The target is an archaeal hydrolase of the HAD-IIIA family, or possibly one domain of it. Its site combines a largely hydrophobic helical stretch near the C-terminus, an adjoining aromatic patch and a set of polar loops. The binder is a 78-residue minibinder with two helices joined by an acidic loop. All structures and outcomes here are computed rather than measured, with binding effects predicted from modelled interfaces.

Target sequence: MKKYFPDYSFNTVIDIDEKIFKTKKLLIFDIDNTLFYPETTKIDPKTQVWFKKISKKYKTICISNSKTIKQREASIKKSLNCELFITGLRKPSKELFNKVKKKYKVKSKDIVTIGDFYFTDVLFAKKNNATAILLKPFAPSENIRVSIGRLIDNTIINFLTIFIKG

Starting binder: MTRRERLEELYEQFLELFGSAGALYHYVMYGDDDDDDDDDDDEYAGVTFTPEETAELLRRFRRLNADIIDFLFDDDDD

Backbone model:
């Protein structure tokens, strides 16, 4: 059970302790509720500045489970200096993780994932022996399906919070 | 009931639901995609839930989440 806990938690990407990144060769960012407002091309200017700074210092890619990611790709690339890794597979697929390791020639220990969902971003890292940073979502859920998914995810996160704080 | 006893009950309920949580999450979030013909490597490919199963599991998740929140923010004596 504790093996699958996020290694770190922060409110937003700006709050992340950059020391965490110094031992990493690849940073994997989620898009929605991490960098962009969900299903949009809208990004807080402070987040945009932060990400551009980080991506100059560390190798970064973005991976999203969103169905609209291809439609938004051009706008996302214009807003951020990021490499979108689009494969048709979804986090937390082990095959997707293995494709990342092969493409970027990194070991699991060299990878950190950053995102707001336990069942995608945290498990993507922890099931594959990588580092996981969990963030808080900053936008309300956009529809009932996402609200239900968030309930399931929050139940897990809230339970895990008992053991992190105690 | 003591704080430790409350935590043990939460942990037992959590374990009961944890086995279904990932599959239900992915079914709810992605289960109706018309384009997902080639999902051989998707961990949850082909996993579905009836409306009755979904409703019962969601009820249990709502109750468990509420009980966890109460536990996290409860400063009272055990």
């Amino acid at each position: 059970m504790k093996k699958y806990f996020p290694d770190y938690s922060f409110n937003t990407v700006i709050d992340i302790d950059e020391k965490i990144f110094k031992t990493k060769k690849l940073l994997i960012f989620d898009i929605d509720n991490t960098l962009f407002y969900p299903e949009t091309t809208k990004i807080d200017p402070k987040t945009q500045v932060w990400f551009k700074k980080i991506s100059k210092k560390y190798k970064t890619i973005c991976i999203s489970n969103s169905k609209t990611i291809k439609q938004r790709e051009a706008s996302i690339k214009k807003s951020l200096n990021c490499e979108l890794f689009i494969t048709g597979l979804r986090k937390p697929s082990k095959e997707l993780f293995n494709k990342v390791k092969k493409k970027y020639k990194v070991k699991s220990k060299d990878i950190v994932t950053i995102g707001d969902f336990y069942f995608t971003d945290v498990l993507f890292a922890k099931k594959n022996n990588a580092t996981a940073i969990l963030l808080k979502p900053f936008a309300p859920s956009e529809n009932i399906r996402v609200s239900i998914g968030r309930l399931i995810d929050n139940t897990i996160i809230n339970f895990l919070t008992i053991f992190i704080k105690g | 009931m003591t704080r430790r006893e409350r935590l043990e009950e939460l942990y037992e309920q959590f374990l009961e639901l944890f086995g279904s949580a990932g599959a239900l999450y992915h079914y709810v979030m992605y289960g109706d995609d018309d384009d997902d013909d080639d999902d051989d490597d998707d961990e949850y490919a082909g996993v579905t839930f009836t409306p009755e199963e979904t409703a019962e599991l969601l009820r249990r998740f709502r109750r468990l989440n509420a009980d966890i929140i109460d536990f996290l923010f409860d400063d009272d004596d055990d």

The first design combines Y25F and D38I. In the binder's first helix, Y25 lies against target F117, F119, T120, G149, I152 and D153, while D38, in the loop, has no steady partner. The pair is predicted to be helpful and becomes the running best. F25 keeps those neighbours except I152, and I38 meets target R90. The mostly nonpolar patch may suit a ring without a hydroxyl, though either substitution could be responsible.

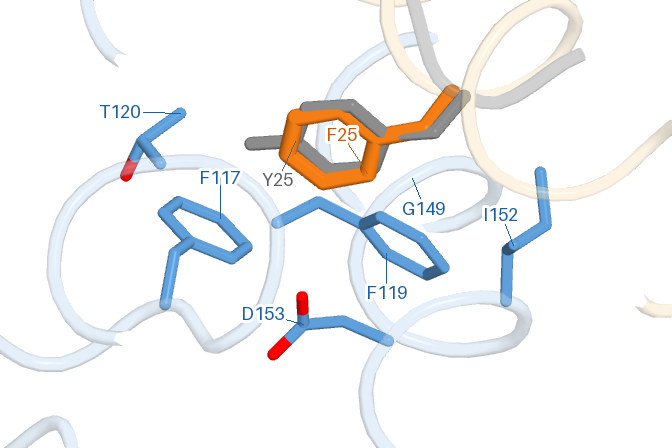
Y25F among target F117, F119, T120, G149, I152 and D153, with the old side chain gray, the new one orange and target residues blue. Each close-up shows one of several predicted models, with close polar atoms joined by dashes; the text counts only contacts that most of the models share.

Next come M29Y, Y30Q and D41Y. Binder M29 rests on target F117, V146 and G149, Y30 hydrogen-bonds to target N65 and touches R90 and T120, and D41 grazes target S93. The set is predicted to be very harmful. Y29 loses G149, Q30 gives up the hydrogen bond and makes only faint contacts, and Y41 finds no partner. Both helix positions probably fit their sites less closely.

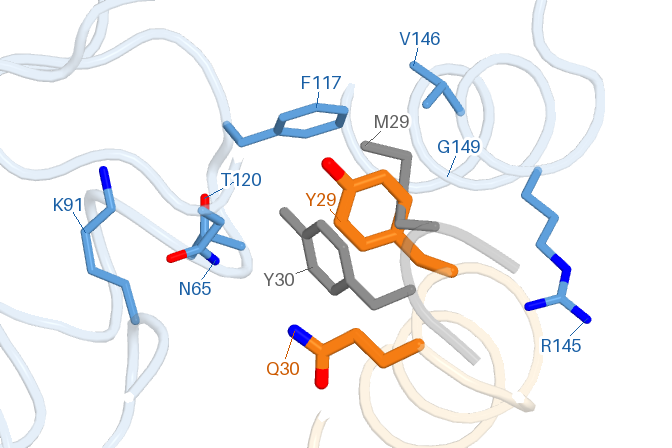
M29Y and Y30Q near target N65, K91, F117, T120, R145, V146 and G149.

Y27M, D41E and L58N replace residues that respectively brush target R145, brush S93 and contact I148 and I152. These too are predicted to be strongly harmful. M27 makes a backbone hydrogen bond to R145, but E41 approaches target E95 and N58 retains only I148. Charge repulsion and a polar amide on a hydrophobic surface are both plausible costs.

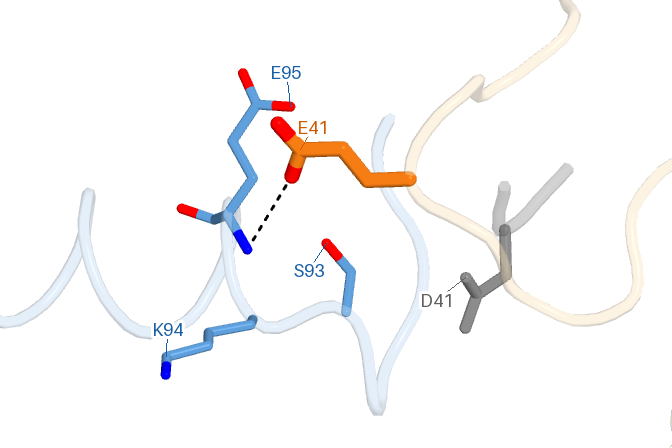
D41E near target S93, K94 and E95, with the old binder superimposed on the new pose.

In F18M, M29A and L64F, the outgoing residues touch target I156, the F117/V146/G149 cluster and T155, respectively. The prediction is that they are severely harmful. No reliable binding arrangement emerges, so new contacts cannot be read. Alanine may leave the methionine's niche empty, but the other substitutions could contribute.

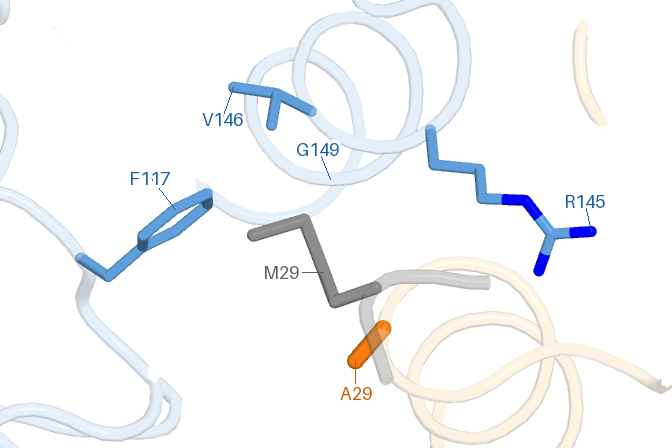
M29A with target F117, R145, V146 and G149.

Another design makes I38D, I69L and F73E. Binder I38 leans on target R90, I69 skims N158, and F73 has no lasting contact. Together they are predicted to be harmless, with no gain, and are not kept. D38 forms a salt bridge to R90, while the other positions remain peripheral. Isoleucine thus seems dispensable at 38, hinting that Y25F supplied the earlier benefit.

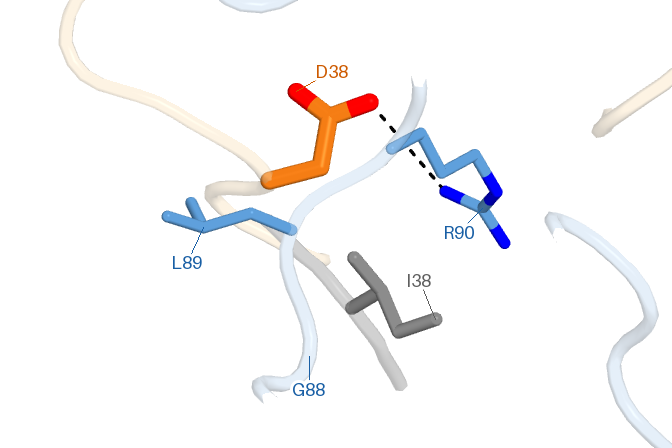
I38D beside target G88, L89 and R90, with the old binder overlaid on the new pose.

L10F and L58M alter a leucine at the fringe of target F159 and I162 and another lying on I148 and I152. This pairing is predicted to be highly harmful. Yet F10 settles against F159, and M58 adds target L151 to its neighbours. The contacts do not explain the loss.

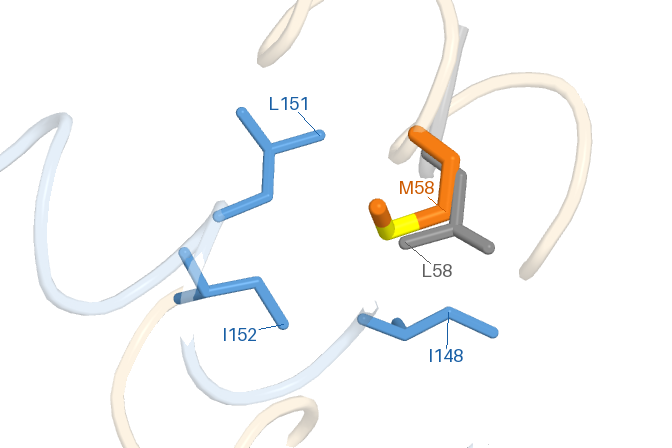
L58M against target I148, L151 and I152.

F14K, F25L and D35H follow. Binder F14 covers target I156 and F159, F25 occupies the patch around F117 and F119, and D35 is unengaged. The combination is predicted to be very harmful, and the binder cannot be placed with confidence. Putting a charge on hydrophobic surface at 14 and removing the broad ring at 25 are both likely liabilities.

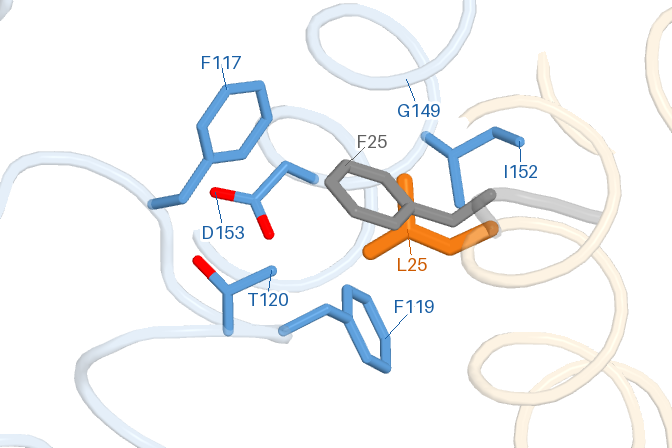
F25L with target F117, F119, T120, G149, I152 and D153.

With I38A, D39E and F73D, the residues replaced are the loop's contact with target R90, a faint contact with G88 and L89, and an unengaged phenylalanine. The design is predicted to be harmless but no better, so the running best stands. A38 lets go of R90, E39 reaches L89, and D73 stays free. Positions 38 and 73 again appear to contribute little.

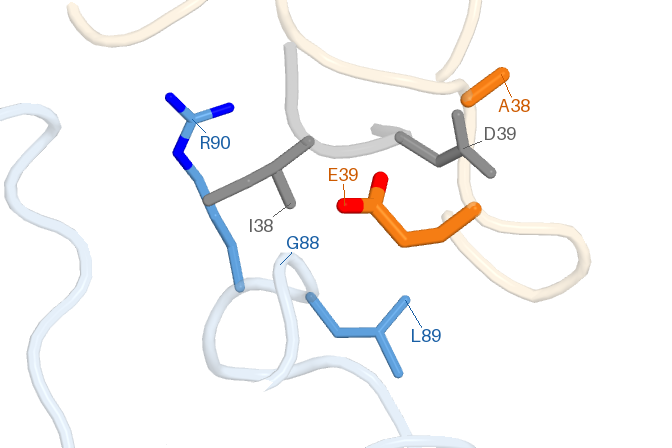
D39E and I38A near target G88, L89 and R90, with the old binder superimposed on the new pose.

D37Y and I68Y put tyrosines in place of a free loop aspartate and an isoleucine touching target N158, F159 and I162. Their effect is predicted to be neutral, and neither is retained. Y37 meets R90 as binder I38 leaves it, while Y68 keeps F159 and I162. Nearby first-helix contacts rearrange, suggesting that gains and losses cancel.

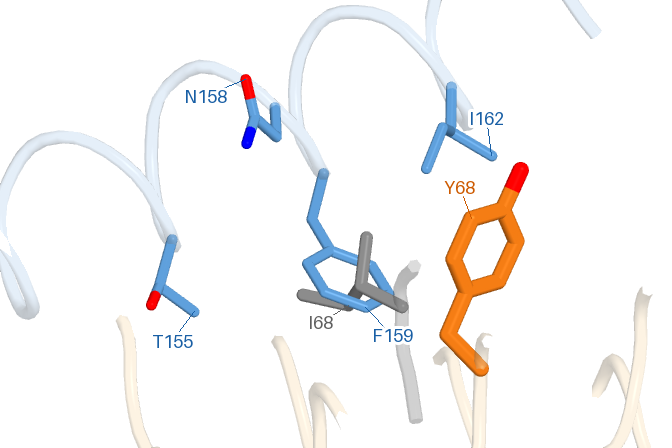
I68Y beside target T155, N158, F159 and I162.

The next design carries D37A, R62M and L64Y. Binder D37 has no partner, R62 lies along target L151, and L64 touches T155. The trio is predicted to be harmful. A37 grazes target G88 and M62 scarcely reaches L151. Y64 adds F159, but binder F61, N65 and L72 shed contacts, so the larger ring may displace the second helix.

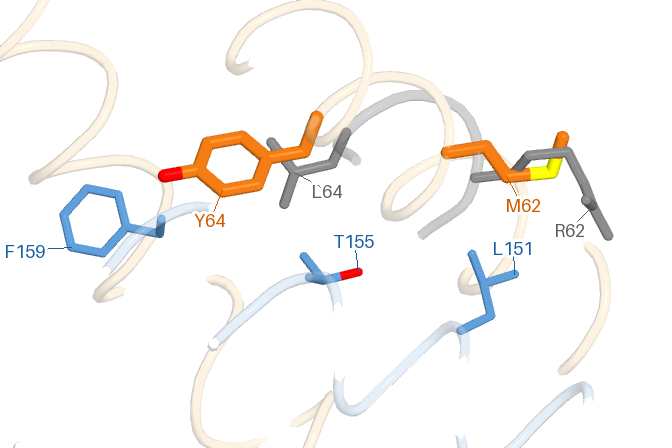
L64Y and R62M against target L151, T155 and F159.

L24I and M29I introduce β-branched side chains where leucine touches target I152 and methionine spans F117, V146 and G149. Despite preserving hydrophobicity, they are predicted to be very harmful. I24 still meets I152, but I29 keeps only G149. The long, flexible methionine probably reaches surface that isoleucine cannot.

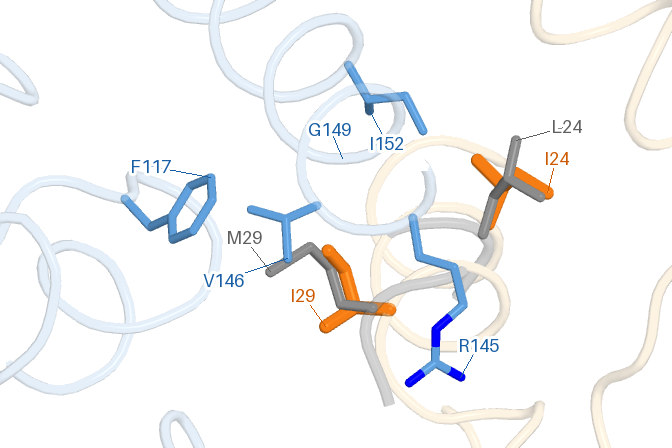
M29I and L24I with target F117, R145, V146, G149 and I152.

Y30F, D39E and L64S change the tyrosine bonded to target N65, the aspartate skimming G88 and L89, and the leucine on T155. This set is predicted to be strongly harmful. F30 preserves the ring's contacts but loses the hydrogen bond, while E39 and S64 have no steady partners. Since D39E was tolerated earlier, the missing tyrosine hydroxyl and the lost leucine contact are the likelier causes.

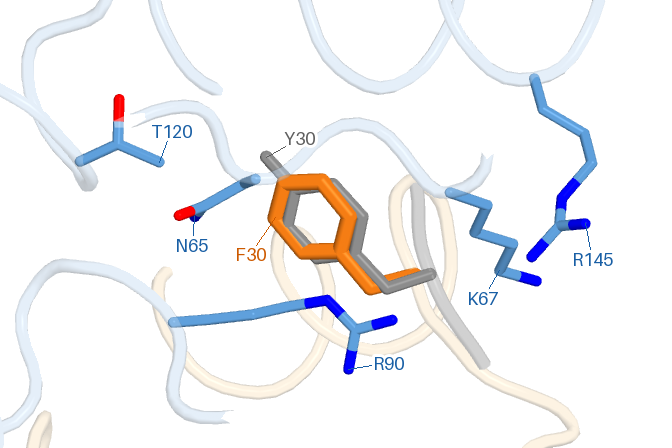
Y30F among target N65, K67, R90, T120 and R145.

Y11E, D39E and T54I act on a tyrosine against target F159, the same lightly engaged aspartate, and a threonine with no target contact. They are predicted to be harmless, without improvement, and are set aside. E11 touches target F159 and F163, presumably through its methylene groups. E39 stays marginal and I54 remains free.

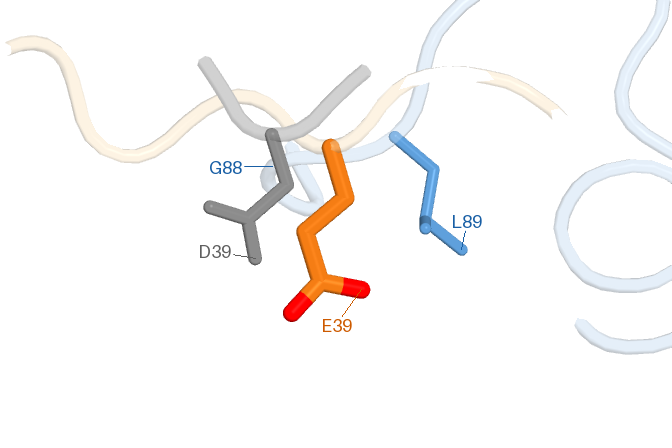
D39E near target G88 and L89.

Y11E returns alongside F18E and L58A. The outgoing residues contact target F159, I156, and both I148 and I152, respectively. This combination is predicted to be helpful and becomes the running best. E11 again touches F159 and F163, E18 meets target M1, and A58 keeps I148, while binder F25 regains I152. A small residue at 58 may let the helices settle, which would fit the poor showing of asparagine and methionine there, although its effect is not isolated.

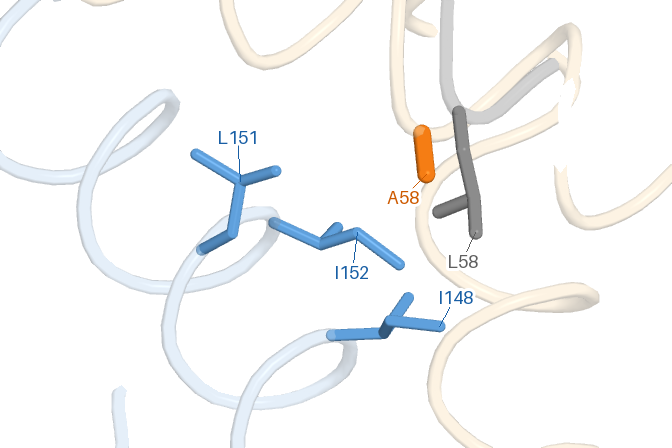
L58A beside target I148, L151 and I152.

On this background come Y27E, D32G and N65E. Binder Y27 makes a backbone hydrogen bond to target R145, and D32 forms a salt bridge with it. Binder N65 touches target L151 and T155 and hydrogen-bonds to N158. The substitutions are predicted to be harmful. E27 takes over the salt bridge as G32 disengages, E65 keeps its bond and adds target N154, and binder F25 loses I152. A looser loop or a charge beside L151 might be the cost.

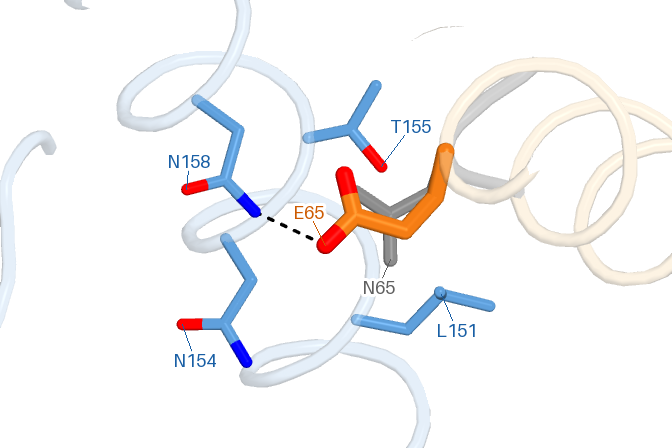
N65E with target L151, N154, T155 and N158.

E11Y, Y30K and F61S replace the contact with target F159 and F163, the tyrosine on target N65 and R90, and a ring covering L151, I152 and T155. Jointly they are predicted to be harmful. Y11 keeps only F159, and K30 trades target N65 for a backbone hydrogen bond to K67. S61 hydrogen-bonds to T155 but abandons I152, as does binder F25. The new polar bonds apparently fail to repay the lost packing.

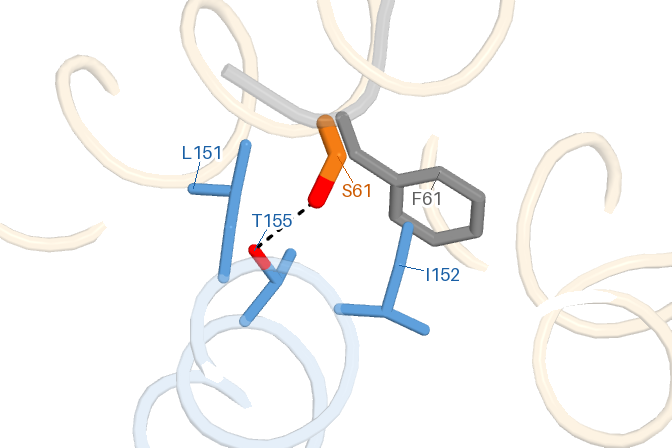
F61S against target L151, I152 and T155.

S20V, D36P and D39I change two residues without steady partners and an aspartate that now touches target L89 and hydrogen-bonds to S93, close to E95. The design is predicted to be helpful and becomes the running best. V20 and P36 stay unengaged, while I39 lies against L89 and makes a backbone-to-backbone hydrogen bond with target G88. Isoleucine may anchor the loop and proline stiffen it. Relief of repulsion is less certain, since binder D41 now sits near E95.

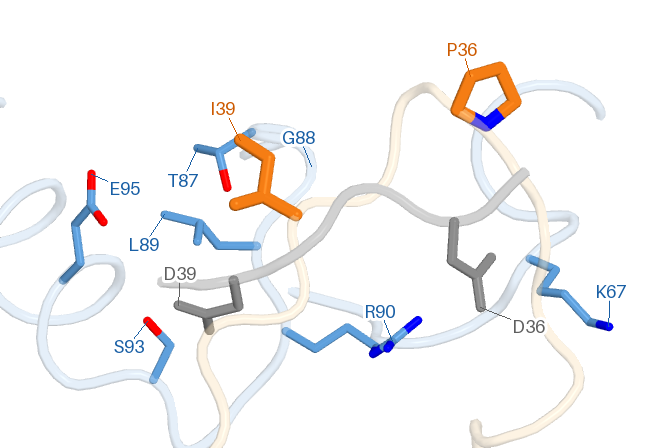
D39I and D36P near target K67, T87, G88, L89, R90, S93 and E95.

This design is the best overall, carrying Y11E, F18E, S20V, Y25F, D36P, D38I, D39I and L58A. Its modelled interface is confident, and its predicted binding is far better than that of the start.

Final binder: MTRRERLEELEEQFLELEGVAGALFHYVMYGDDDDPDIIDDDEYAGVTFTPEETAELARRFRRLNADIIDFLFDDDDD

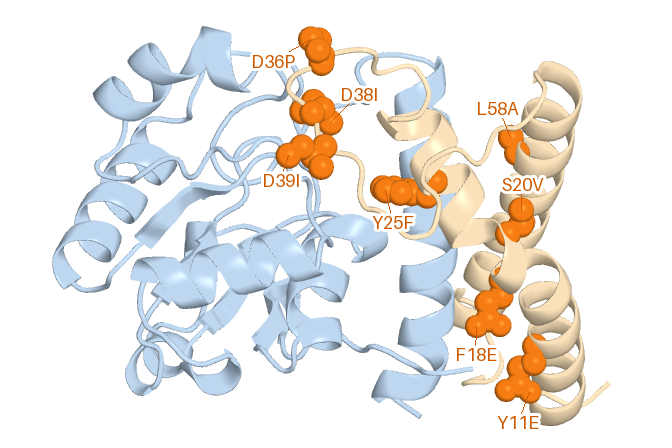
The final complex, with the target pale blue, the binder pale orange and side chains that differ from the start as orange spheres.

For this target, the predictions favor a hydrophobic core with a few well-placed polar contacts, though every design changes several positions and individual preferences remain inferences. On the binder's first helix, they favor phenylalanine at 25 against target F117 and F119, flexible methionine at 29 across F117, V146 and G149, and tyrosine at 30 with its hydroxyl available to target N65. Binder F14 and F61 cover the target's hydrophobic helical face, supported by L24, V28 and L64, with L7, I68, F71 and L72 toward its far end. Neutral asparagine at binder position 65 supplies a hydrogen bond to target N158.

Alanine is favored at binder position 58, and glutamate is accommodated at 11 and 18. In the loop, the favored design pairs acidic D32, D33 and E43 with target R145, R90 and K127, and sets hydrophobic I39 against L89. Binder positions 38 and 73 appear permissive. The predictions argue against replacing binder M29 or Y30, putting polar residues at 14 or 61, shrinking the ring at 25, placing asparagine or methionine at 58, or exchanging L64 for an aromatic residue or serine.